Antibody Fv substitutions against flagellar protein FliT

Target, FliT from Clostridium chromiireducens: MNEKLKSYLEDFKKCTIEMIEDLEKDDLDNFEAGLNRRQQIIEKISELNFDKNEFKEICKQLDVETFDNELNKRTKDEKDKLRQKILNLKKSQSANTVYQSNTNKINIFSKKV

Starting Fv, with heavy (H:) and light (L:) chains each numbered sequentially: VH: DVQLQESGPSLVKPSQTLSLTCSVTGDSISNRLRSWIRKFPGNRLEYMGYVRRNGETYYNPSLKSRISITRDTSKNQYYLDLNSVTTEDTATYYCANGRGTYWGQGTLVTVSA VL: DIVLTQSPATLSVTPGNSVSLSCRASQSIQKSLHWYQQKSHESPRLLIKYAYILASGIPSRFSGSGSGTDFTLSINSVETEDFGMYFCQQSDDDPVTFGGGTKLEIK

The two are predicted to dock like this:
């Protein structure tokens, strides 16, 4: 019955870990592909009927929240490093830096469930 | 297949600069984060630092001010410079991807008078 | 820096027996703990990532467990090619750090 839910949450976990690794090795193209795959998995999950408690148990068994939190932390760290670099440029000379908002497109699975 | 190969002198005198080259084949050095890791006699490993795809560097604070990591994308090579070496810098030096997902062969550098 | 303490320093085992290697972190690193193997005259090789996830091409006799500060690498039915050095590594906080290693040797 909820074998599809477990399968999709396994796919979500795998995708999340791959995205963490993509950030660790600076592979932004694969990271963006991961954003799309993660969103597609969320959409498939949203089409299922399932018990809320069973969803929480499967997520706990798979460590989904742990890896989702790790991805969020690494994405935030990248944004903070860019912000600090902009501040340092303004301090040393006039800065005409346009801030890139690449990280604002990351869909956080736990927020959408 | 991707290969990483270290090259440089096997003997360096104290107070000199240790300079090593990592030659990369099968992948562009601009595609991912490139790092240096060393293993001391007695099997202690130390993560030295990295250069990102965009040219930004990170250096282990233990090596700050002595270490420089640079690259030449036209030669598909990246480099380690370690200034003011002592006998405590005797180690096997590895180039690697990321945190060590793939390692070069390693090159032993002895610092001795 | 996050300190990783591996124990034992040396572990002697007869091929066919099972062993467990310990890695302890000085603070919680959640599951950001990785295991590497290094045989004589070879470069380190990734075995286990994120505490328990087997790296590509690694035999299933290797497994990992743990979270937070206490981690274990298990080798079920040790084979002769398994002898060598084993290192844990954390990637939770910069700088990346390694444990001091465990030498697995024939008894």
């Amino acid at each position: 019955m909820n074998e599809k839910l477990k399968s999709y949450l396994e796919d979500f976990k795998k995708c999340t870990i791959e995205m963490i690794e993509d950030l660790e090795k600076d592979d932004l193209d694969n990271f963006e592909a991961g954003l799309n795959r993660r969103q597609q998995i969320i959409e498939k999950i949203s089409e299922l009927n399932f018990d809320k408690n069973e969803f929480k148990e499967i997520c706990k068994q798979l460590d989904v929240e742990t890896f989702d939190n790790e991805l969020n932390k690494r994405t935030k760290d990248e944004k903070d490093k860019l912000r600090q670099k902009i501040l340092n440029l303004k301090k040393s000379q006039s800065a005409n830096t346009v801030y890139q908002s690449n990280t604002n497109k990351i869909n956080i699975f736990s927020k959408k469930v | 297949d991707v290969q990483l190969q270290e090259s440089g002198p096997s003997l360096v005198k104290p107070s000199q600069t240790l300079s090593l080259t990592c030659s990369v084949t099968g992948d562009s050095i601009s595609n991912r984060l490139r790092s240096w890791i060393r293993k001391f006699p007695g099997n202690r490993l130390e993560y030295m630092g990295y250069v990102r795809r965009n040219g930004e560097t990170y250096y282990n604070p233990s090596l700050k001010s002595r270490i420089s990591i640079t690259r030449d994308t036209s030669k598909n090579q990246y480099y380690l410079d370690l200034n003011s070496v002592t006998t405590e810098d005797t180690a096997t030096y590895y180039c690697a991807n990321g945190r060590g997902t793939y390692w070069g062969q390693g090159t032993l550098v002895t610092v001795s008078a | 820096d996050i300190v990783l303490t591996q124990s034992p320093a040396t572990l002697s085992v007869t091929p066919g027996n099972s062993v467990s290697l310990s890695c302890r972190a000085s603070q919680s690193i959640q599951k950001s703990l990785h295991w590497y193997q290094q045989k004589s005259h070879e470069s380190p090789r990734l075995l286990i990532k994120y505490a328990y996830i087997l790296a590509s091409g690694i035999p299933s006799r290797f497994s990992g467990s743990g979270s937070g500060t206490d981690f274990t690498l298990s080798i079920n039915s040790v084979e002769t090619e398994d002898f060598g050095m084993y290192f844990c590594q954390q990637s939770d906080d910069d700088p990346v750090t390694f444990g001091g290693g465990t030498k697995l040797e024939i008894k």

All structures and binding effects here are computational predictions, with no experimental measurement behind them.

The first mutant changes H: arginine 99 to tyrosine, L: alanine 55 to valine and L: serine 91 to asparagine. It is predicted to bind more weakly. In the parent sequence, H:Arg99 forms a salt bridge with target Glu24, L:Ser91 hydrogen-bonds through backbone to target Arg74, and L:Ala55 has no stable contact. The mutant cannot be placed reliably, and no single cause can be identified.

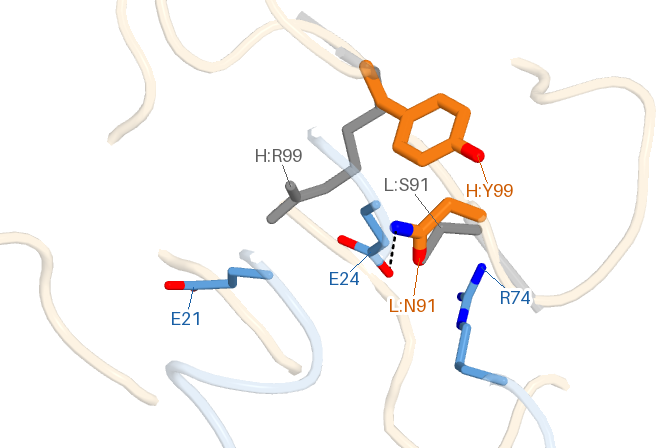
L:Ser91 to Asn and H:Arg99 to Tyr near target Glu21, Glu24 and Arg74, with old side chains gray, new ones orange and target residues blue. These views use one predicted model apiece and draw its polar contacts as dashes; a bond that most other predictions lack is treated as absent in the text.

H: arginine 99 to tyrosine is next combined with L: glutamine 30 to aspartate, L: aspartate 92 to serine and L: aspartate 94 to leucine. The calculation strongly disfavors this mutant. L:Asp92 pairs with target Lys73, though near the like-charged Glu70, while L:Gln30 and L:Asp94 make no lasting contact. Removing the charges facing Lys73 and Glu24 together may matter, but the mutant's pose is too uncertain to tell.

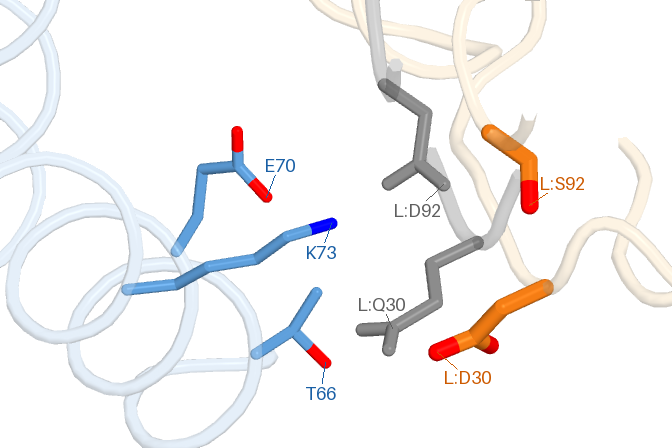
L:Asp92 to Ser and L:Gln30 to Asp beside target Thr66, Glu70 and Lys73.

Changing only H: arginine 52 to phenylalanine is expected to reduce affinity sharply. The arginine lies against target Asp26 and forms salt bridges with it and Glu78, despite nearby Lys81. No dependable complex emerges with phenylalanine, probably because a neutral ring cannot compensate those carboxylates.

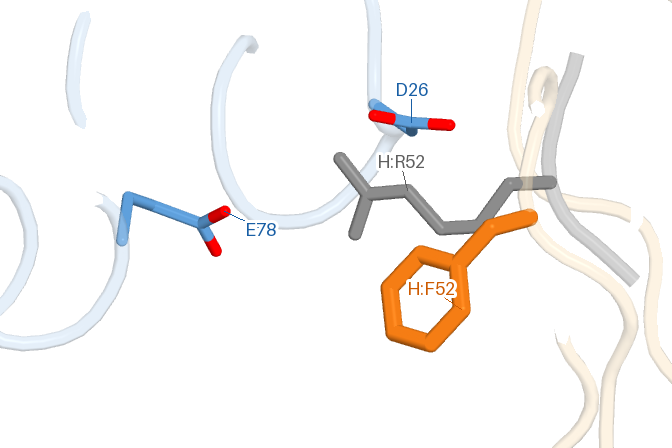
H:Arg52 to Phe with target Asp26 and Glu78.

Another mutant carries H: arginine 32 to glutamine, H: leucine 33 to arginine, L: tyrosine 52 to glutamate and L: isoleucine 53 to aspartate. Predicted affinity is about unchanged. H:Gln32 rests against target Lys25 without the former charge repulsion, and H:Arg33 adds a salt bridge to Asp26. However, L:Glu52 gives up the tyrosine's hydrogen bonds to target Lys13 and Asp63 and puts a negative charge near the latter, while L:Asp53 loses most of the hydrophobic contact with Ile17 and Phe67. Heavy-chain gains may offset light-chain losses. The parent sequence stays.

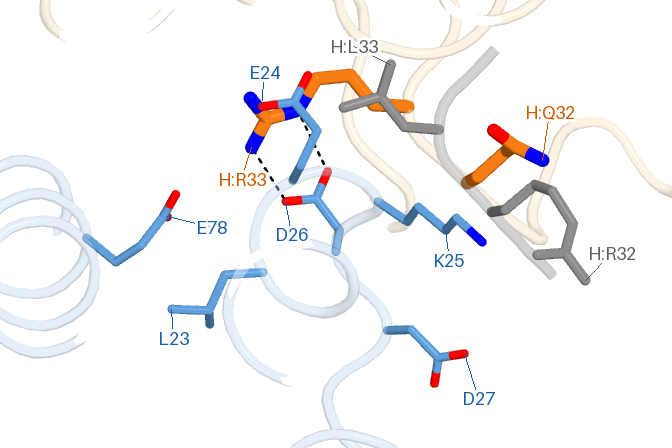
H:Leu33 to Arg and H:Arg32 to Gln along target Leu23 to Asp27, with Glu78.

H: leucine 33 to lysine, alone, leaves the modelled interaction much as it was. Lysine preserves the packing and backbone-to-backbone hydrogen bond with target Lys25, and adds contact with Asp26 and a hydrogen bond to the Glu24 backbone. These additions bring no clear benefit, and the substitution is not kept.

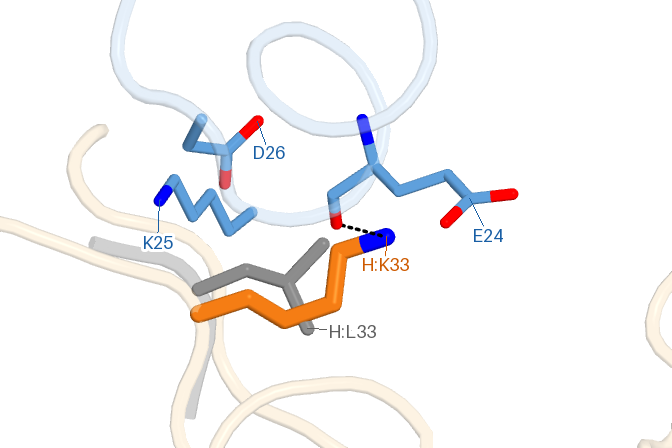
H:Leu33 to Lys beside target Glu24, Lys25 and Asp26.

With H: arginine 52 to tyrosine, H: glutamate 56 to glutamine and L: tyrosine 50 to phenylalanine, the modelled interaction gets much weaker. The substitutions remove the groups that pair with target Asp26 and Glu78, pair with Lys85, and hydrogen-bond to Glu24, respectively. The new pose is unresolved. Given the phenylalanine result at H:52, losing that arginine could be explanation enough.

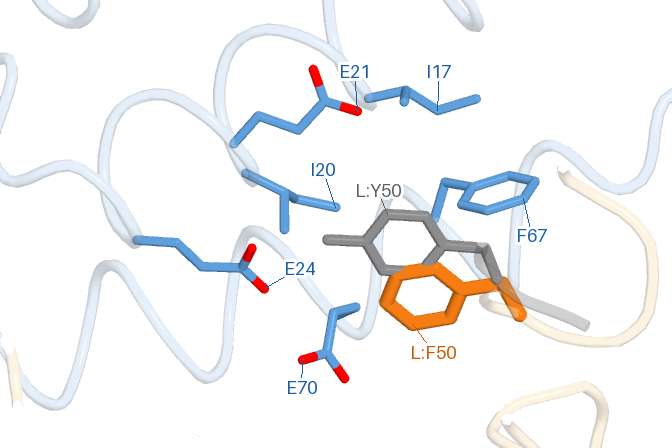
L:Tyr50 to Phe among target Ile17, Ile20, Glu21, Glu24, Phe67 and Glu70.

The mutant with H: leucine 33 to histidine is expected to be a far weaker binder. It has no trustworthy pose to inspect. Since leucine, lysine and arginine all maintain the backbone hydrogen bond to target Lys25, a rigid ring may fit here less well than a flexible chain.

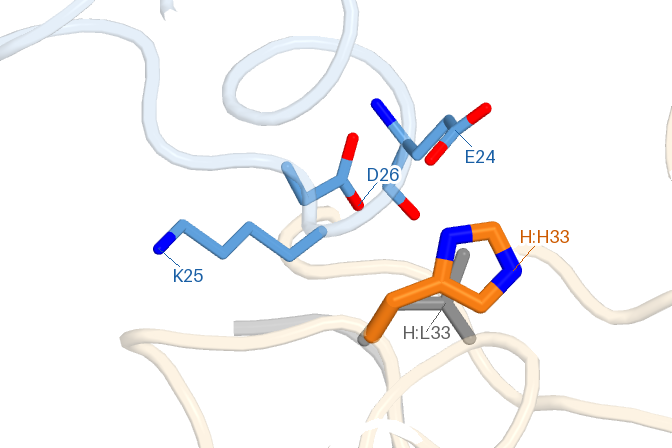
H:Leu33 to His, overlaid on the parent's pose near target Glu24, Lys25 and Asp26.

L: tyrosine 50 to tryptophan is expected to enhance affinity. Tyrosine contacts target Ile17, Ile20, Glu21 and Phe67 and hydrogen-bonds to Glu24. Tryptophan lies against Ile20, Glu21, Glu24, Phe67 and Glu70, and its hydrogen bond goes to Glu21. The larger ring probably covers this hydrophobic patch better while still offering a donor to its acidic rim. This mutant becomes the parent sequence.

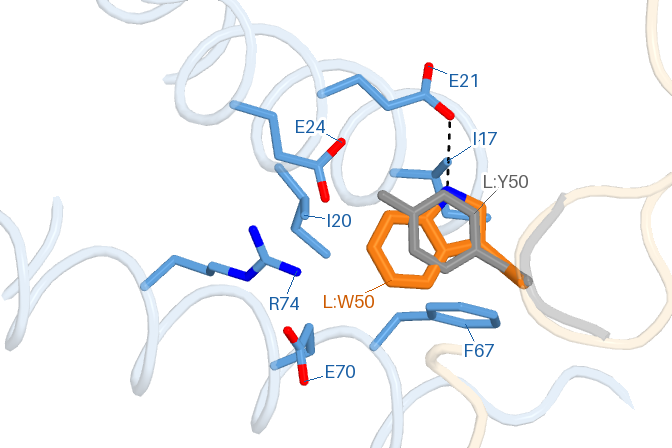
L:Tyr50 to Trp among target Ile17, Ile20, Glu21, Glu24, Phe67, Glu70 and Arg74.

H: leucine 33 to lysine now joins H: glutamate 56 to aspartate and L: aspartate 94 to glutamate. The combination is predicted to bind more tightly. H:Lys33 again reaches target Asp26 and the Glu24 backbone. H:Glu56 no longer holds target Lys85 steadily in the current parent, and the shorter aspartate restores that salt bridge. L:94 remains out of stable contact. The restored pair is a plausible contributor, although it is not isolated. All three substitutions carry forward.

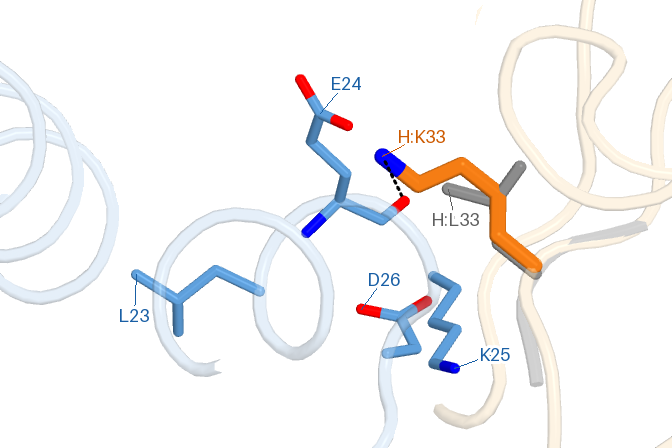
H:Leu33 to Lys, with the structures superimposed, beside target Leu23, Glu24, Lys25 and Asp26.

Reversing a charge, H: aspartate 56 to arginine, is disfavored by the calculation. The salt bridge to target Lys85 disappears and arginine finds no regular partner, which suggests that the pair is useful.

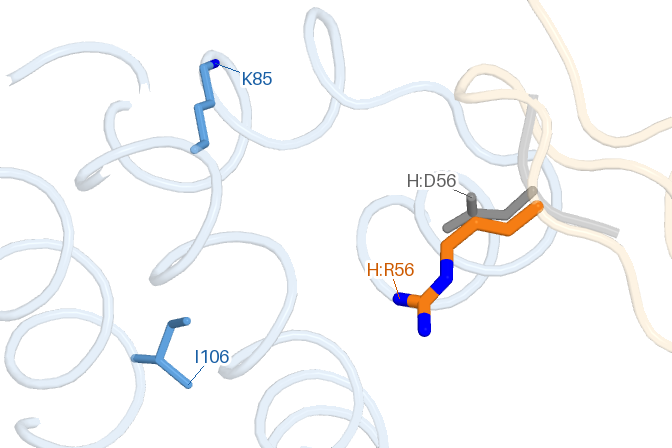
H:Asp56 to Arg with target Lys85 and Ile106.

The next mutant has H: lysine 33 to leucine, H: asparagine 54 to aspartate, H: aspartate 56 to glutamate and L: tryptophan 50 to tyrosine. Its predicted affinity falls steeply. H:Asp54 gains a salt bridge to target Lys85, which H:Glu56 only grazes. H:Leu33 loses the contacts with Asp26 and the Glu24 backbone, and L:Tyr50 hydrogen-bonds to Glu24 but no longer packs against it or Glu21. The new salt bridge apparently cannot make up for the three reversions.

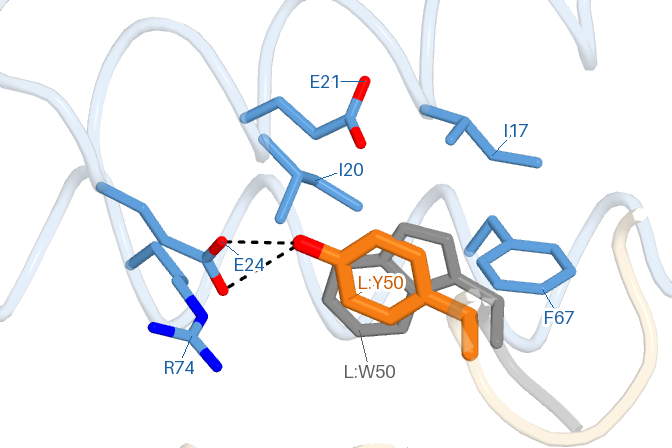
L:Trp50 to Tyr among target Ile17, Ile20, Glu21, Glu24, Phe67 and Arg74.

L: glutamine 30 to glutamate makes no appreciable difference to computed binding. Either side chain merely brushes target Thr66, so the added charge has no evident partner. Glutamine stays.

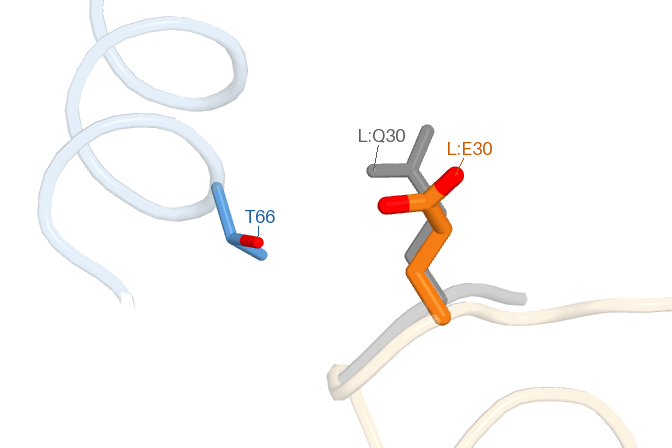
L:Gln30 to Glu near target Thr66.

A further mutant combines H: arginine 53 to tyrosine, H: arginine 99 to tyrosine, H: threonine 101 to serine and L: alanine 55 to valine. It is expected to be a stronger binder and becomes the parent sequence. H:Tyr53 retains the packing and backbone hydrogen bond with target Asp26 and extends onto Leu28 and Lys105. H:Tyr99 trades the Glu24 salt bridge for packing on the same residue. H:Ser101 just reaches Lys25, and L:Val55 has no persistent contact. The broader surface under H:Tyr53 may help, but credit cannot be divided. H:Tyr99 and L:Val55 also appear in the first mutant, so that result may reflect L:Asn91 or the different background.

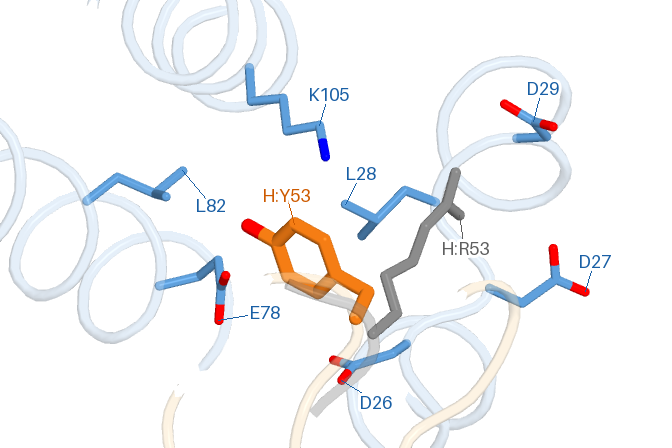
H:Arg53 to Tyr with target Asp26 to Asp29, Glu78, Leu82 and Lys105.

Together, H: asparagine 54 to tyrosine, L: lysine 49 to asparagine, L: tryptophan 50 to isoleucine and L: serine 91 to tyrosine are predicted to weaken binding greatly. The mutant lacks the lysine that pairs with target Glu21 and the ring covering Ile20 and Phe67. It also adds bulk at L:91, beside Arg74, and at H:54, which lightly touches Leu82, Lys85 and Asn102. Without a credible pose, these possible causes cannot be separated.

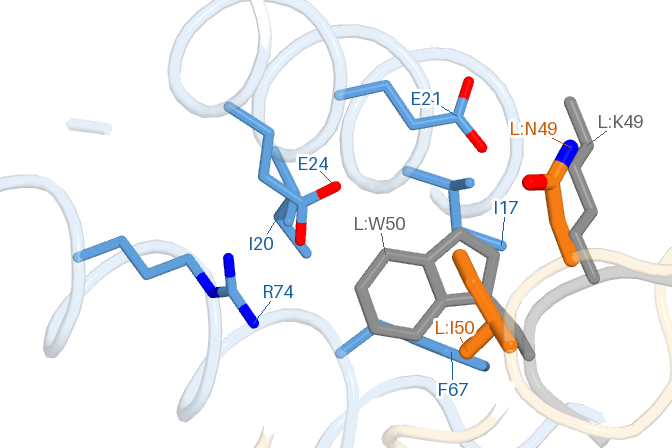
L:Trp50 to Ile and L:Lys49 to Asn, overlaid on the parent's pose near target Ile17, Ile20, Glu21, Glu24, Phe67 and Arg74.

For H: serine 30 to glycine, the calculation shows no real preference. Neither residue engages the target consistently. Contacts of L:Lys31 with target Phe67 and L:Trp50 with Ile17 lapse without evident cost, and serine is retained.

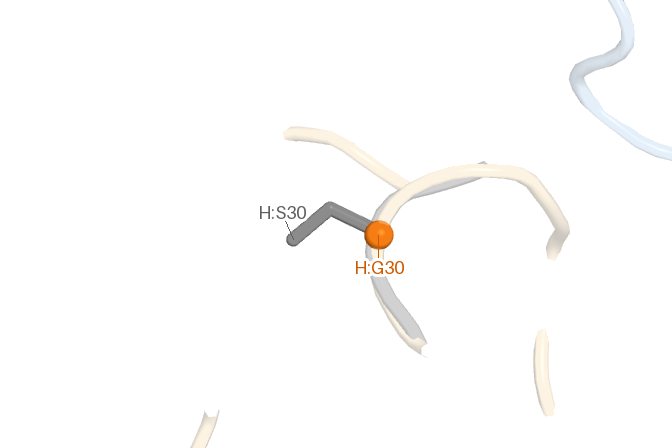
H:Ser30 to Gly, with no target residue close enough to draw.

The best design is therefore the standing parent sequence, which differs from the start by H:Lys33, H:Tyr53, H:Asp56, H:Tyr99, H:Ser101, L:Trp50, L:Val55 and L:Glu94. Its interface is confidently modelled, and it is predicted to bind far more tightly than the starting Fv.

Final sequence: VH: DVQLQESGPSLVKPSQTLSLTCSVTGDSISNRKRSWIRKFPGNRLEYMGYVRYNGDTYYNPSLKSRISITRDTSKNQYYLDLNSVTTEDTATYYCANGYGSYWGQGTLVTVSA VL: DIVLTQSPATLSVTPGNSVSLSCRASQSIQKSLHWYQQKSHESPRLLIKWAYILVSGIPSRFSGSGSGTDFTLSINSVETEDFGMYFCQQSDDEPVTFGGGTKLEIK

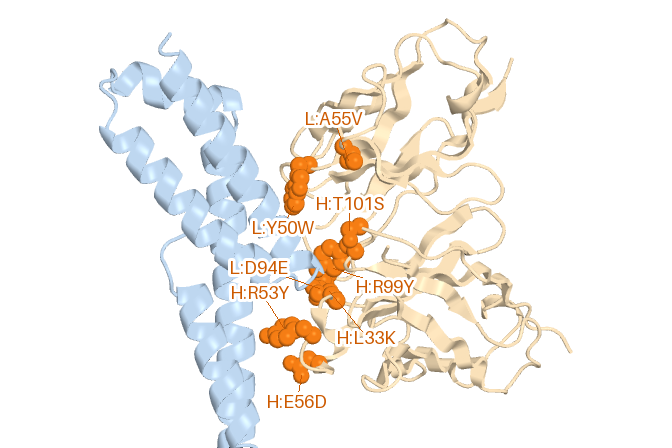
The final complex, with the target pale blue, the Fv pale orange and side chains that differ from the start as orange spheres.

Against FliT, the predictions most clearly favor arginine at H:52 for target Asp26 and Glu78, a large aromatic donor at L:50 over Ile20, Phe67 and Glu21, and aspartate at H:56 facing Lys85. A flexible residue such as lysine suits H:33, whose backbone pairs with target Lys25. Tyrosines at H:53 and H:99, packing on target Leu28 and Glu24, are favored as part of a combination. Supporting contacts, none tested alone, join H:Arg32 to target Asp27, L:Lys31 and L:Tyr52 to Asp63, L:Lys49 to Glu21, L:Ser91 to Arg74 and L:Asp92 to Lys73. The calculations argue against an uncharged ring at H:52, histidine at H:33 and a positive charge at H:56, and more tentatively against enlarging L:91.